The target was the lipid/polyisoprenoid-binding YceI-like domain-containing protein from Mangrovimonas.

Target sequence: MKLCVKTLRILLIGFLLCSSYIMKSQTYDVANGTAFFKAKISINSYTGESKELKGHLDVDTGEFEFHVAVNSIDTGINKRNEHMFELLKSKEYTYVTFKGTLGQPLDVESLGSQTITARGTFTLVGTSKEVSIPLEFSKEKDGIRLKASWKLLITDYNLEPPTKALMKVKDEHEMGVDALLRKD

Starting minibinder, 64 residues long: QTKKEKIMELAKELVTLYEEKGDNMSKKDEKEEEKIADKLAKLIKDEDDEVIEEVEELIWAVGN

A model of the two together, with the target as the first chain:
Amino acid sequence: MKLCVKTLRILLIGFLLCSSYIMKSQTYDVANGTAFFKAKISINSYTGESKELKGHLDVDTGEFEFHVAVNSIDTGINKRNEHMFELLKSKEYTYVTFKGTLGQPLDVESLGSQTITARGTFTLVGTSKEVSIPLEFSKEKDGIRLKASWKLLITDYNLEPPTKALMKVKDEHEMGVDALLRKD
Amino acid sequence: QTKKEKIMELAKELVTLYEEKGDNMSKKDEKEEEKIADKLAKLIKDEDDEVIEEVEELIWAVGN
Repeated sequence: MKLCVKTLRILLIGFLLCSSYIMKSQTYDVANGTAFFKAKISINSYTGESKELKGHLDVDTGEFEFHVAVNSIDTGINKRNEHMFELLKSKEYTYVTFKGTLGQPLDVESLGSQTITARGTFTLVGTSKEVSIPLEFSKEKDGIRLKASWKLLITDYNLEPPTKALMKVKDEHEMGVDALLRKD
Repeated sequence: QTKKEKIMELAKELVTLYEEKGDNMSKKDEKEEEKIADKLAKLIKDEDDEVIEEVEELIWAVGN
């Protein structure tokens, strides 16, 4: 009788510990993140860059959210920045966002270098589009490096077409991110 | 003629071409626009941000 009660207590404690392990989810946050775009106009090409990329990734579910404040983007020239903020309506649409799910879970334990397609909603200037972006993950000393490069047509987001302006803006923009993700 | 003066001259040539021809640009006009824009791009490539900003503002004002 007494031995059975002690055995039951040990089993109950073991079950509670196992339940904790099973239910744990791992979230990685952007510790340092850069987002950029490359633009071409008739007389110049330039890069807009922000070092304020933010977001998180759940490596078990593959769910993610990334965002960058439009007013954190620097093109290197103040007046150009002002024009960009006006065109993107940054006071009304504060963030460029990408929210969605990885096509497969990220195996942090055996991560060497892995490319996983992310599918989700990309939102720019209040317009949302379903996109698929290949994300490159690699292991670093204290986290996961995320890199991506993709192309975007600004006309898909109802930005003004560059057809008759003297500053002819190429529709296709190169986009990219480079971020260090760390476990919270 | 200083480098900046040549830059501003090319920028004004580009503005003038667009103001005069805008909606009626022929294929010849488009080639001339591209030629001026290419010369301007080469000259401003290594210029100070203030010079680049001044050129971009002059050209931006025509479209806006």

Every structure and binding outcome described here is a computed prediction, with no experimental measurement behind it.

## Step 1: Trimming three side chains

L40V, E56N and E57D together made a much poorer predicted binder than the starting design. In binder helix 2, Leu40 had rested against target Ile43. In helix 3, Glu56 had formed a hydrogen bond to target Asn44 and a salt bridge to Arg80, while Glu57 had hydrogen-bonded to target His83. The variant could not be placed reliably on the target, perhaps because its shorter side chains fell short of these partners and Asn56 lacked the charge.

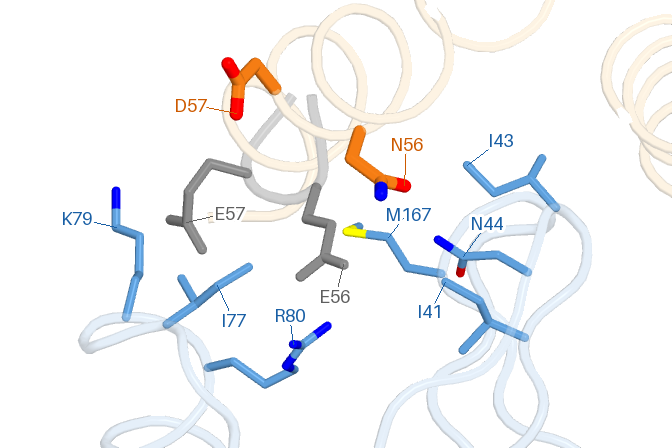
E56N and E57D, with old side chains in gray, new ones in orange, and target residues including Asn44, Lys79 and Arg80 in blue. The close-ups each come from a single predicted structure, whose polar contacts are dashed; the discussion ignores those that don't recur across predictions.

## Step 2: Replacing two glutamates

With E33Y and E53N, the design became a far poorer predicted binder. Binder Glu33, in helix 2, had only grazed target Leu166, whereas Tyr33 lay against it and hydrogen-bonded to its backbone. In helix 3, however, Asn53 lost the glutamate's contacts with target Ile77 and Lys79, including a hydrogen bond to the Lys79 backbone. The binder shifted, and its Asp49 and Ile52 also left target Ile77. These losses plausibly outweighed the new contacts.

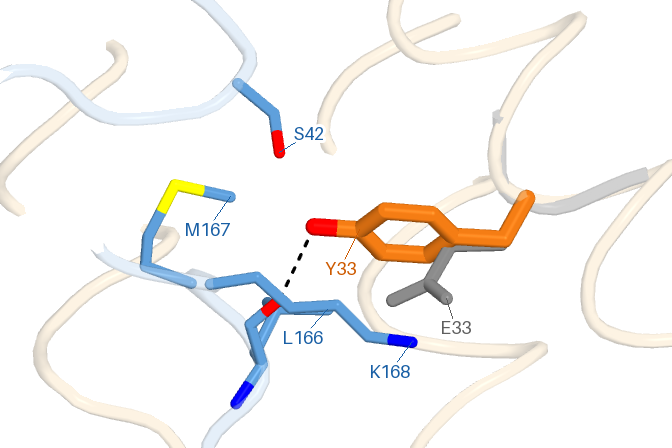
E33Y near target Leu166, Met167 and Lys168, with the old binder laid onto the new pose.

## Step 3: A glycine and a tyrosine

A37G paired with E56Y gave a much poorer predicted binder. Ala37, in binder helix 2, had lightly brushed target Ser42 and Ile43, and glycine tends to loosen a helix. Tyrosine at binder position 56 could not reproduce the salt bridge to target Arg80. Either might explain why no convincing bound arrangement emerged.

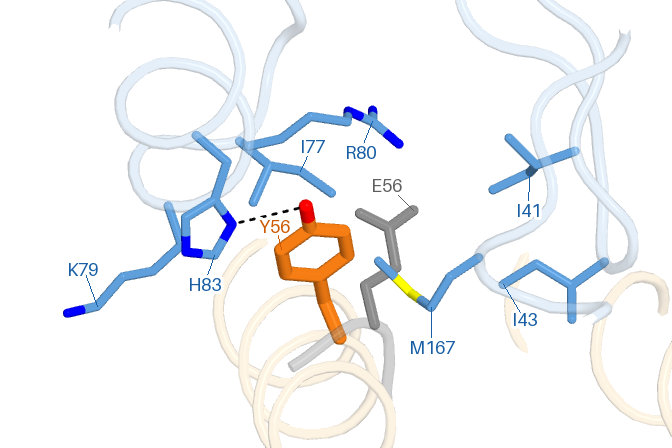
E56Y among target residues including Ile43, Ile77 and Arg80.

## Step 4: Two lysines and a glutamate

The variant carrying L14K, D49E and E57K was a far poorer predicted binder. Leu14, in binder helix 1, had skimmed target Ile43, and Asp49, in helix 3, had leaned on target Ile77. The new contacts were uncertain, but the charges suggested an explanation: binder Lys14 replaced a hydrophobic residue, and Lys57 put a positive charge where glutamate had met target Lys79 and His83.

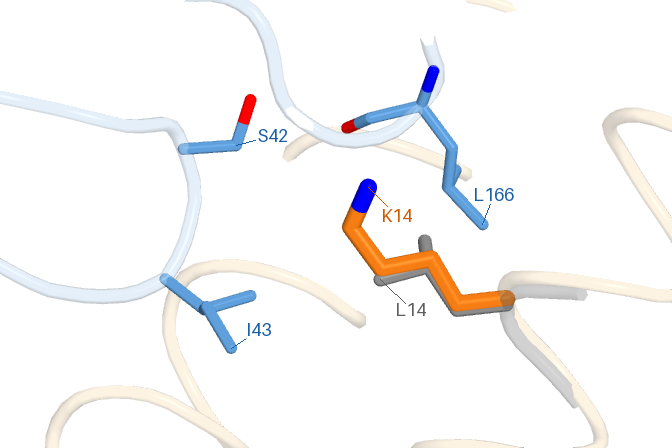
L14K with target Ser42, Ile43 and Leu166, the variant laid onto the earlier design's pose.

## Step 5: Two valines

Substituting I44V and W60V produced a much poorer predicted binder. In helix 2, binder Ile44 had sat at the fringe of target Ile43 and Asn44, while Trp60 in helix 3 had pressed against target His83. The variant had no dependable placement. Losing the broad tryptophan ring was a plausible cause, although the step did not separate the two substitutions.

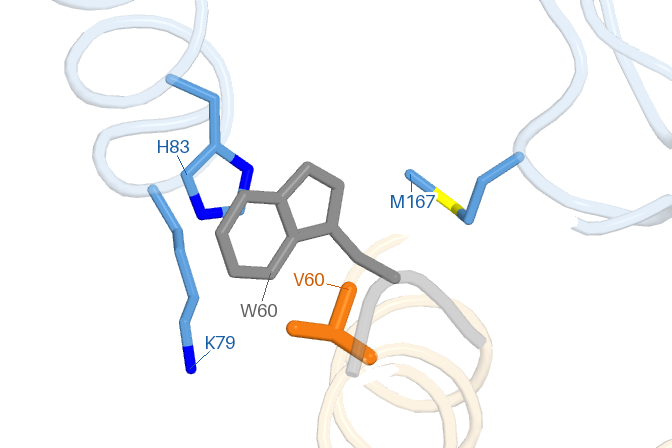
W60V beside target Lys79, His83 and Met167.

## Step 6: Histidine, threonine and glycine

L40H, I44T and D49G resulted in a far poorer predicted binder. The first two put polar groups on the face of helix 2 that had met hydrophobic target Ile43, and the third removed a side chain that had touched target Ile77. The modelled complex was unreliable, possibly because both loop isoleucines were left with less suitable partners.

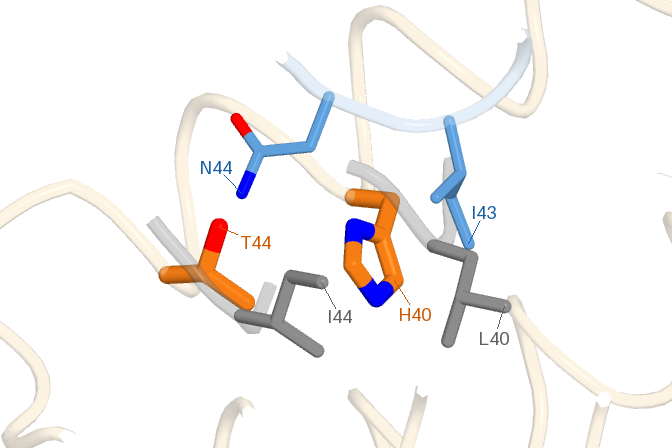
L40H and I44T next to target Ile43 and Asn44.

## Step 7: An isomer and a large ring

Next came L40I with E57W, a much poorer predicted binder. Isoleucine kept binder position 40 hydrophobic, but it branches nearer the backbone and may have fitted target Ile43 differently. Tryptophan put a bulky, neutral ring where binder Glu57 had met target Lys79 and His83. Without a trustworthy structure of the complex, both explanations remained guesses.

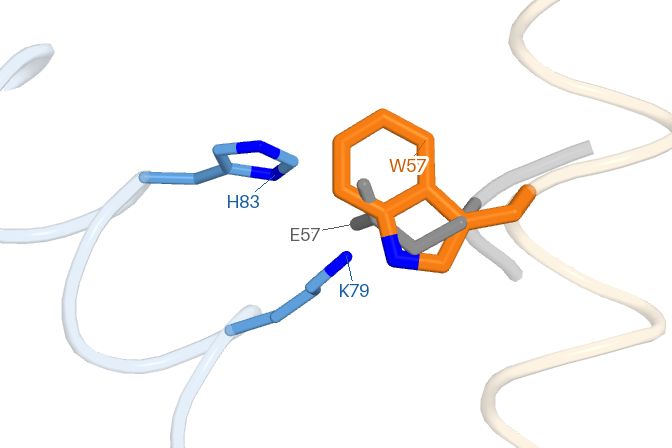
E57W alongside target Lys79 and His83.

## Step 8: Neutral residues in helix 3

Combining E53N and E56T made the design a far poorer predicted binder. Binder Glu53 had reached the backbone of target Lys79, and Glu56 had engaged target Asn44 and Arg80. With shorter, uncharged replacements, no clear binding mode appeared, suggesting that the positively charged start of this target helix favored long, acidic partners.

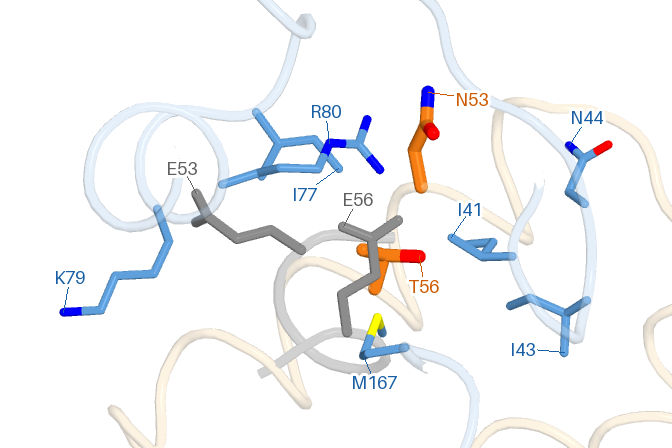
E56T and E53N with target residues including Asn44, Ile77, Lys79 and Arg80.

## Step 9: A substitution in each helix

L14K, E33Q and V55T yielded a much poorer predicted binder. The original residues had made only glancing contacts, binder Leu14 and Val55 with target Ile43, and binder Glu33 with target Leu166. Those contacts did little to explain why the variant's position became uncertain. Polar replacements for Leu14 and Val55 may instead have disturbed the binder's own packing.

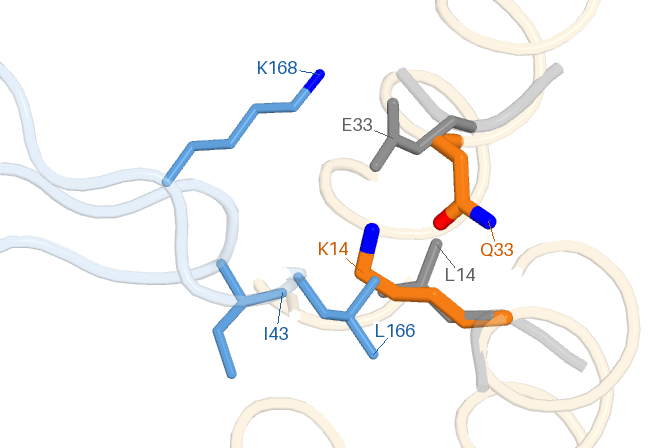
L14K and E33Q with target Ile43, Leu166 and Lys168, the variant laid onto the earlier design's pose.

## Step 10: Charges along helix 2

E33T and K42E gave a better predicted binder than the start, and this variant became the current lead. Binder Thr33 gave up the glutamate's faint contact with target Leu166, and position 42 had no consistent target partner before or after. Elsewhere, binder Trp60 gained contact with target Met167. The benefit may therefore have been indirect, since contacts at the substituted positions did not explain it.

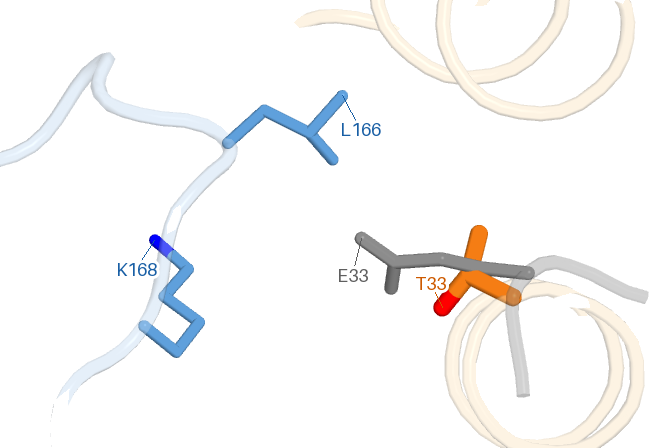
E33T shown with target Leu166 and Lys168.

## Step 11: Tryptophan, valine and leucine

Adding Y18W, I59V and G63L to the current lead made a far poorer predicted binder. Tyr18, in binder helix 1, had hydrogen-bonded to the backbone of target Lys164 and Ala165. Binder Ile59, in helix 3, had nestled against target Ile43, Leu166 and Met167, and Gly63 in the binder's tail had skirted target Pro162, Lys164 and Ala165. The variant could not be positioned with confidence. Losing the tyrosine hydroxyl or crowding that target loop might have been responsible.

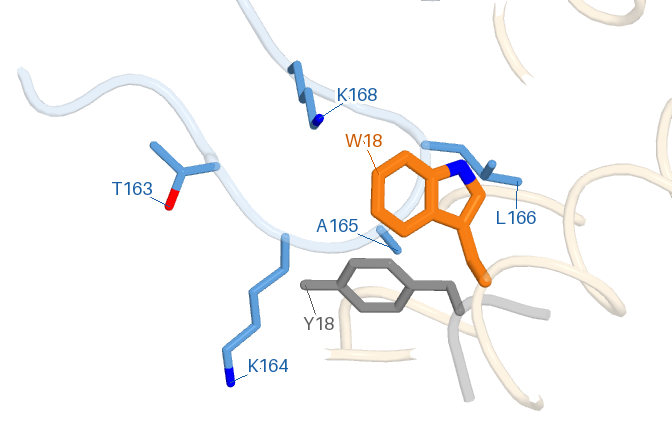
Y18W by target residues including Lys164, Ala165 and Leu166.

## Step 12: A charge reversal and a leucine

E53K with G63L was a much poorer predicted binder than the current lead. Lysine reversed the charge where binder Glu53 had met target Ile77 and Lys79, which could have caused repulsion, though the new geometry was unresolved. G63L had also featured in the previous step, so the loss of a small, flexible tail residue was another candidate.

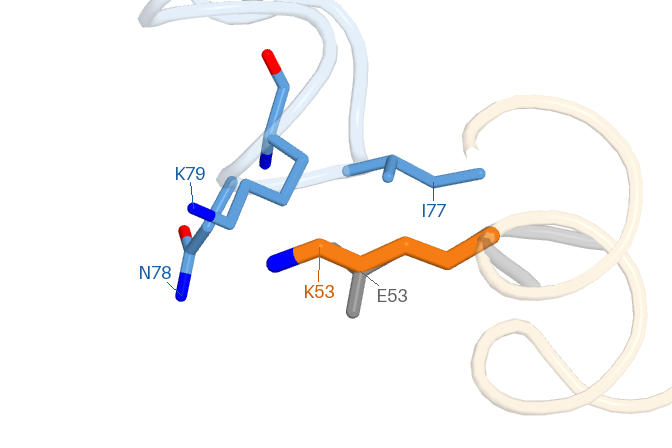
E53K with target Ile77, Asn78 and Lys79, the variant laid onto the earlier design's pose.

## Step 13: Two hydrophobic swaps

V15I and I44L produced a better predicted binder, and both were carried into the current lead. In binder helix 1, Ile15 only grazed target Leu166, as valine had, while Leu44 preserved the contact between helix 2 and target Ile43. Binder Ala37 settled against target Ser42, but binder Tyr18 lost its hold on target Ala165, as did binder Glu56 on target Met167. A subtle change in fit may have helped, although this mixed exchange offered no clear reason.

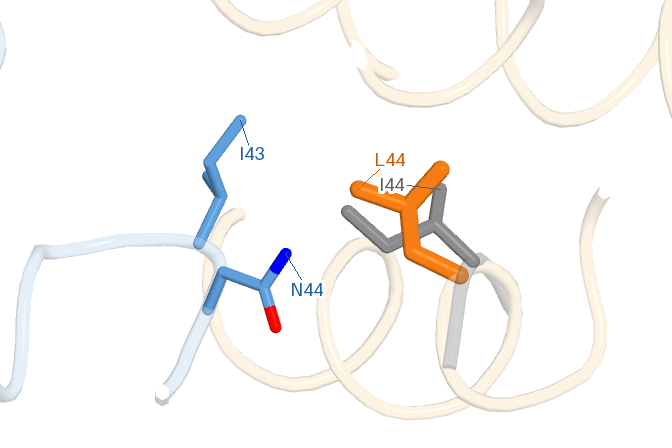
I44L beside target Ile43 and Asn44.

## Step 14: Glutamine, serine and valine

With A37Q, A41S and I59V, the design was a better predicted binder and took over as the current lead. In binder helix 2, Gln37 reached target Ile43 as well as Ser42. Binder Ala41 had simply touched target Ile43, whereas Ser41 hydrogen-bonded to its backbone, a good use of a small hydroxyl beside a loop. The smaller binder Val59 retained target Leu166 and Met167 and also met Ile43.

Nearby, binder Leu44 moved from target Ile43 to Asn44, binder Val55 closed in on Ile43, and binder Trp60 exchanged target His83 for Val169. The gain plausibly reflected a closer fit around Ile43, but no single substitution could be credited. I59V had also been part of the poorer variant in step 11, so its companions evidently mattered.

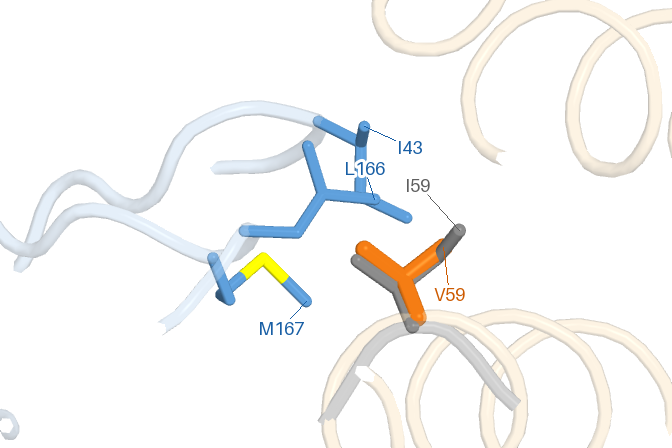
I59V among target Ile43, Leu166 and Met167.

## Step 15: An arginine and a glutamine

E56R and N64Q turned the current lead into a far poorer predicted binder. The binder's terminal Asn64 had scarcely met target Pro162 and Ala165, whereas its Glu56 had bonded to target Asn44 and Arg80. No credible complex was found. Replacing a salt bridge with neighboring positive charges seemed the likelier cause, in keeping with the poor showing of every other variant that removed this glutamate.

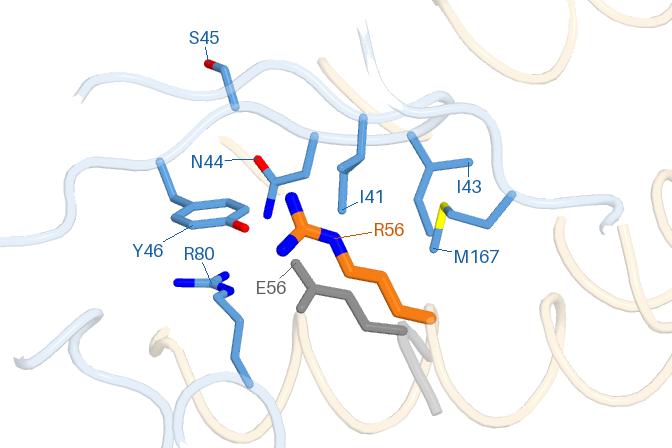
E56R with target residues including Asn44 and Arg80, the variant laid onto the earlier design's pose.

## Step 16: A phenylalanine and an arginine

The pair V55F and W60R gave a much poorer predicted binder. Both helix 3 positions had served hydrophobic partners, Val55 against target Ile43 and Trp60 against target Met167 and Val169. Phenylalanine may have been too bulky, or arginine too polar, but the variant's placement was too doubtful to tell.

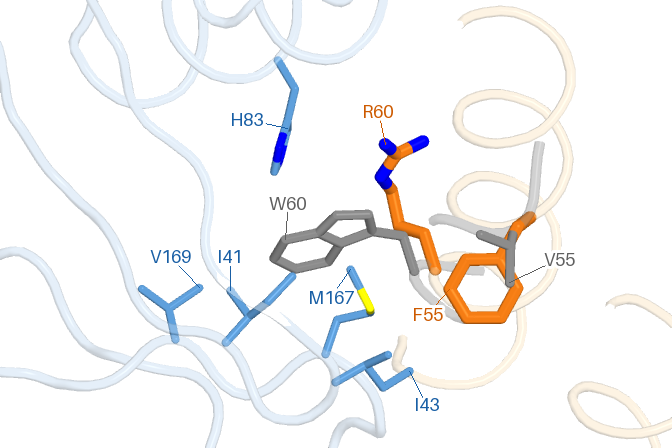
W60R and V55F with target residues including Ile43, Met167 and Val169.

## Step 17: Tyrosine, leucine and histidine

Together, L40Y, I52L and E57H made a far poorer predicted binder. Binder Leu40 had lain against target Ile43, Ile52 in helix 3 against target Ile77, and Glu57 against target Lys79 and His83. The new contacts could not be established. Altered shapes beside the two target isoleucines, or the missing negative charge beside Lys79, could have accounted for the drop.

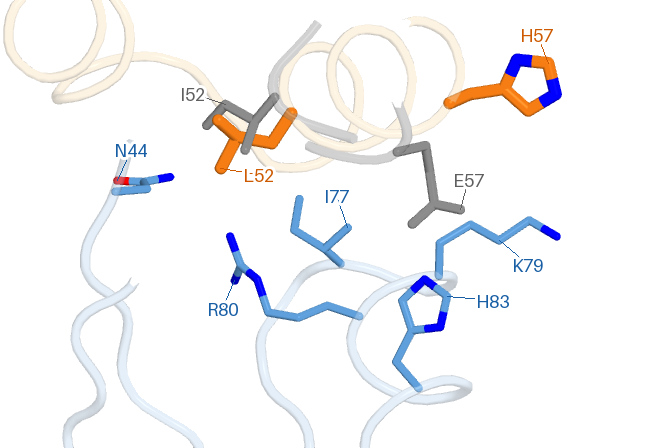
E57H and I52L with target residues including Ile77, Lys79 and His83, the variant laid onto the earlier design's pose.

## Step 18: One smaller, one larger

L14A and I52Y left the design a much poorer predicted binder than the current lead. In that lead, binder Leu14 supported target Leu166 and binder Ile52 met target Ile77. Alanine may have opened a gap, and tyrosine may have crowded its site, although the variant offered no well-defined bound structure to check.

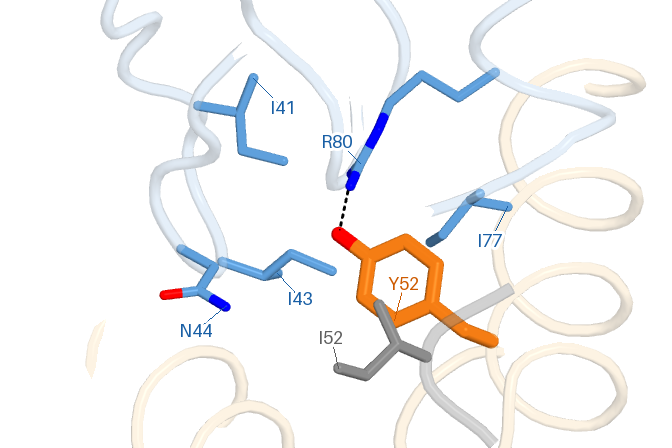
I52Y near target residues including Asn44, Ile77 and Arg80.

## What the predictions favored

The best design came from step 14. It carried V15I, E33T, A37Q, A41S, K42E, I44L and I59V, and was a far better predicted binder than the start.

Final sequence: QTKKEKIMELAKELITLYEEKGDNMSKKDEKETEKIQDKLSELLKDEDDEVIEEVEELVWAVGN

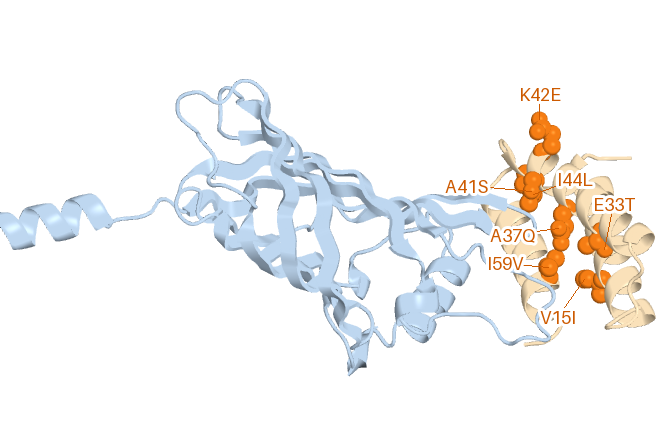
The whole final complex, with the target in pale blue, the binder in pale orange and the side chains that differ from the start as orange spheres.

The predictions favored closely fitting hydrophobic side chains against the target's loops. Binder Leu40, Val55 and Val59 gathered around target Ile43, and binder Ile52 met target Ile77. Target Leu166 was covered by binder Leu14, Tyr18, Val59 and Val62, while the large ring of binder Trp60 lay against target Met167 and Val169. Binder Gln37 and Leu44 extended the interface to target Ser42 and Asn44, respectively.

Around that packing, the favored design offered acidic residues to a positively charged surface: binder Glu53 and Glu57 beside target Lys79, Glu56 paired with target Arg80, and Asp23 with target Lys164. It also hydrogen-bonded to the target's backbone, through the side chains of binder Tyr18, Ser41 and Glu53 and the backbone of Val62.

Because substitutions always came in groups, the cautions are inferences. The predictions argued against replacing the glutamates at binder positions 53, 56 and 57, giving up the hydrophobic fit at 14, 40, 52, 55 and 60, or putting leucine in place of Gly63. They favored keeping those residues while making modest adjustments around them, mostly along helix 2.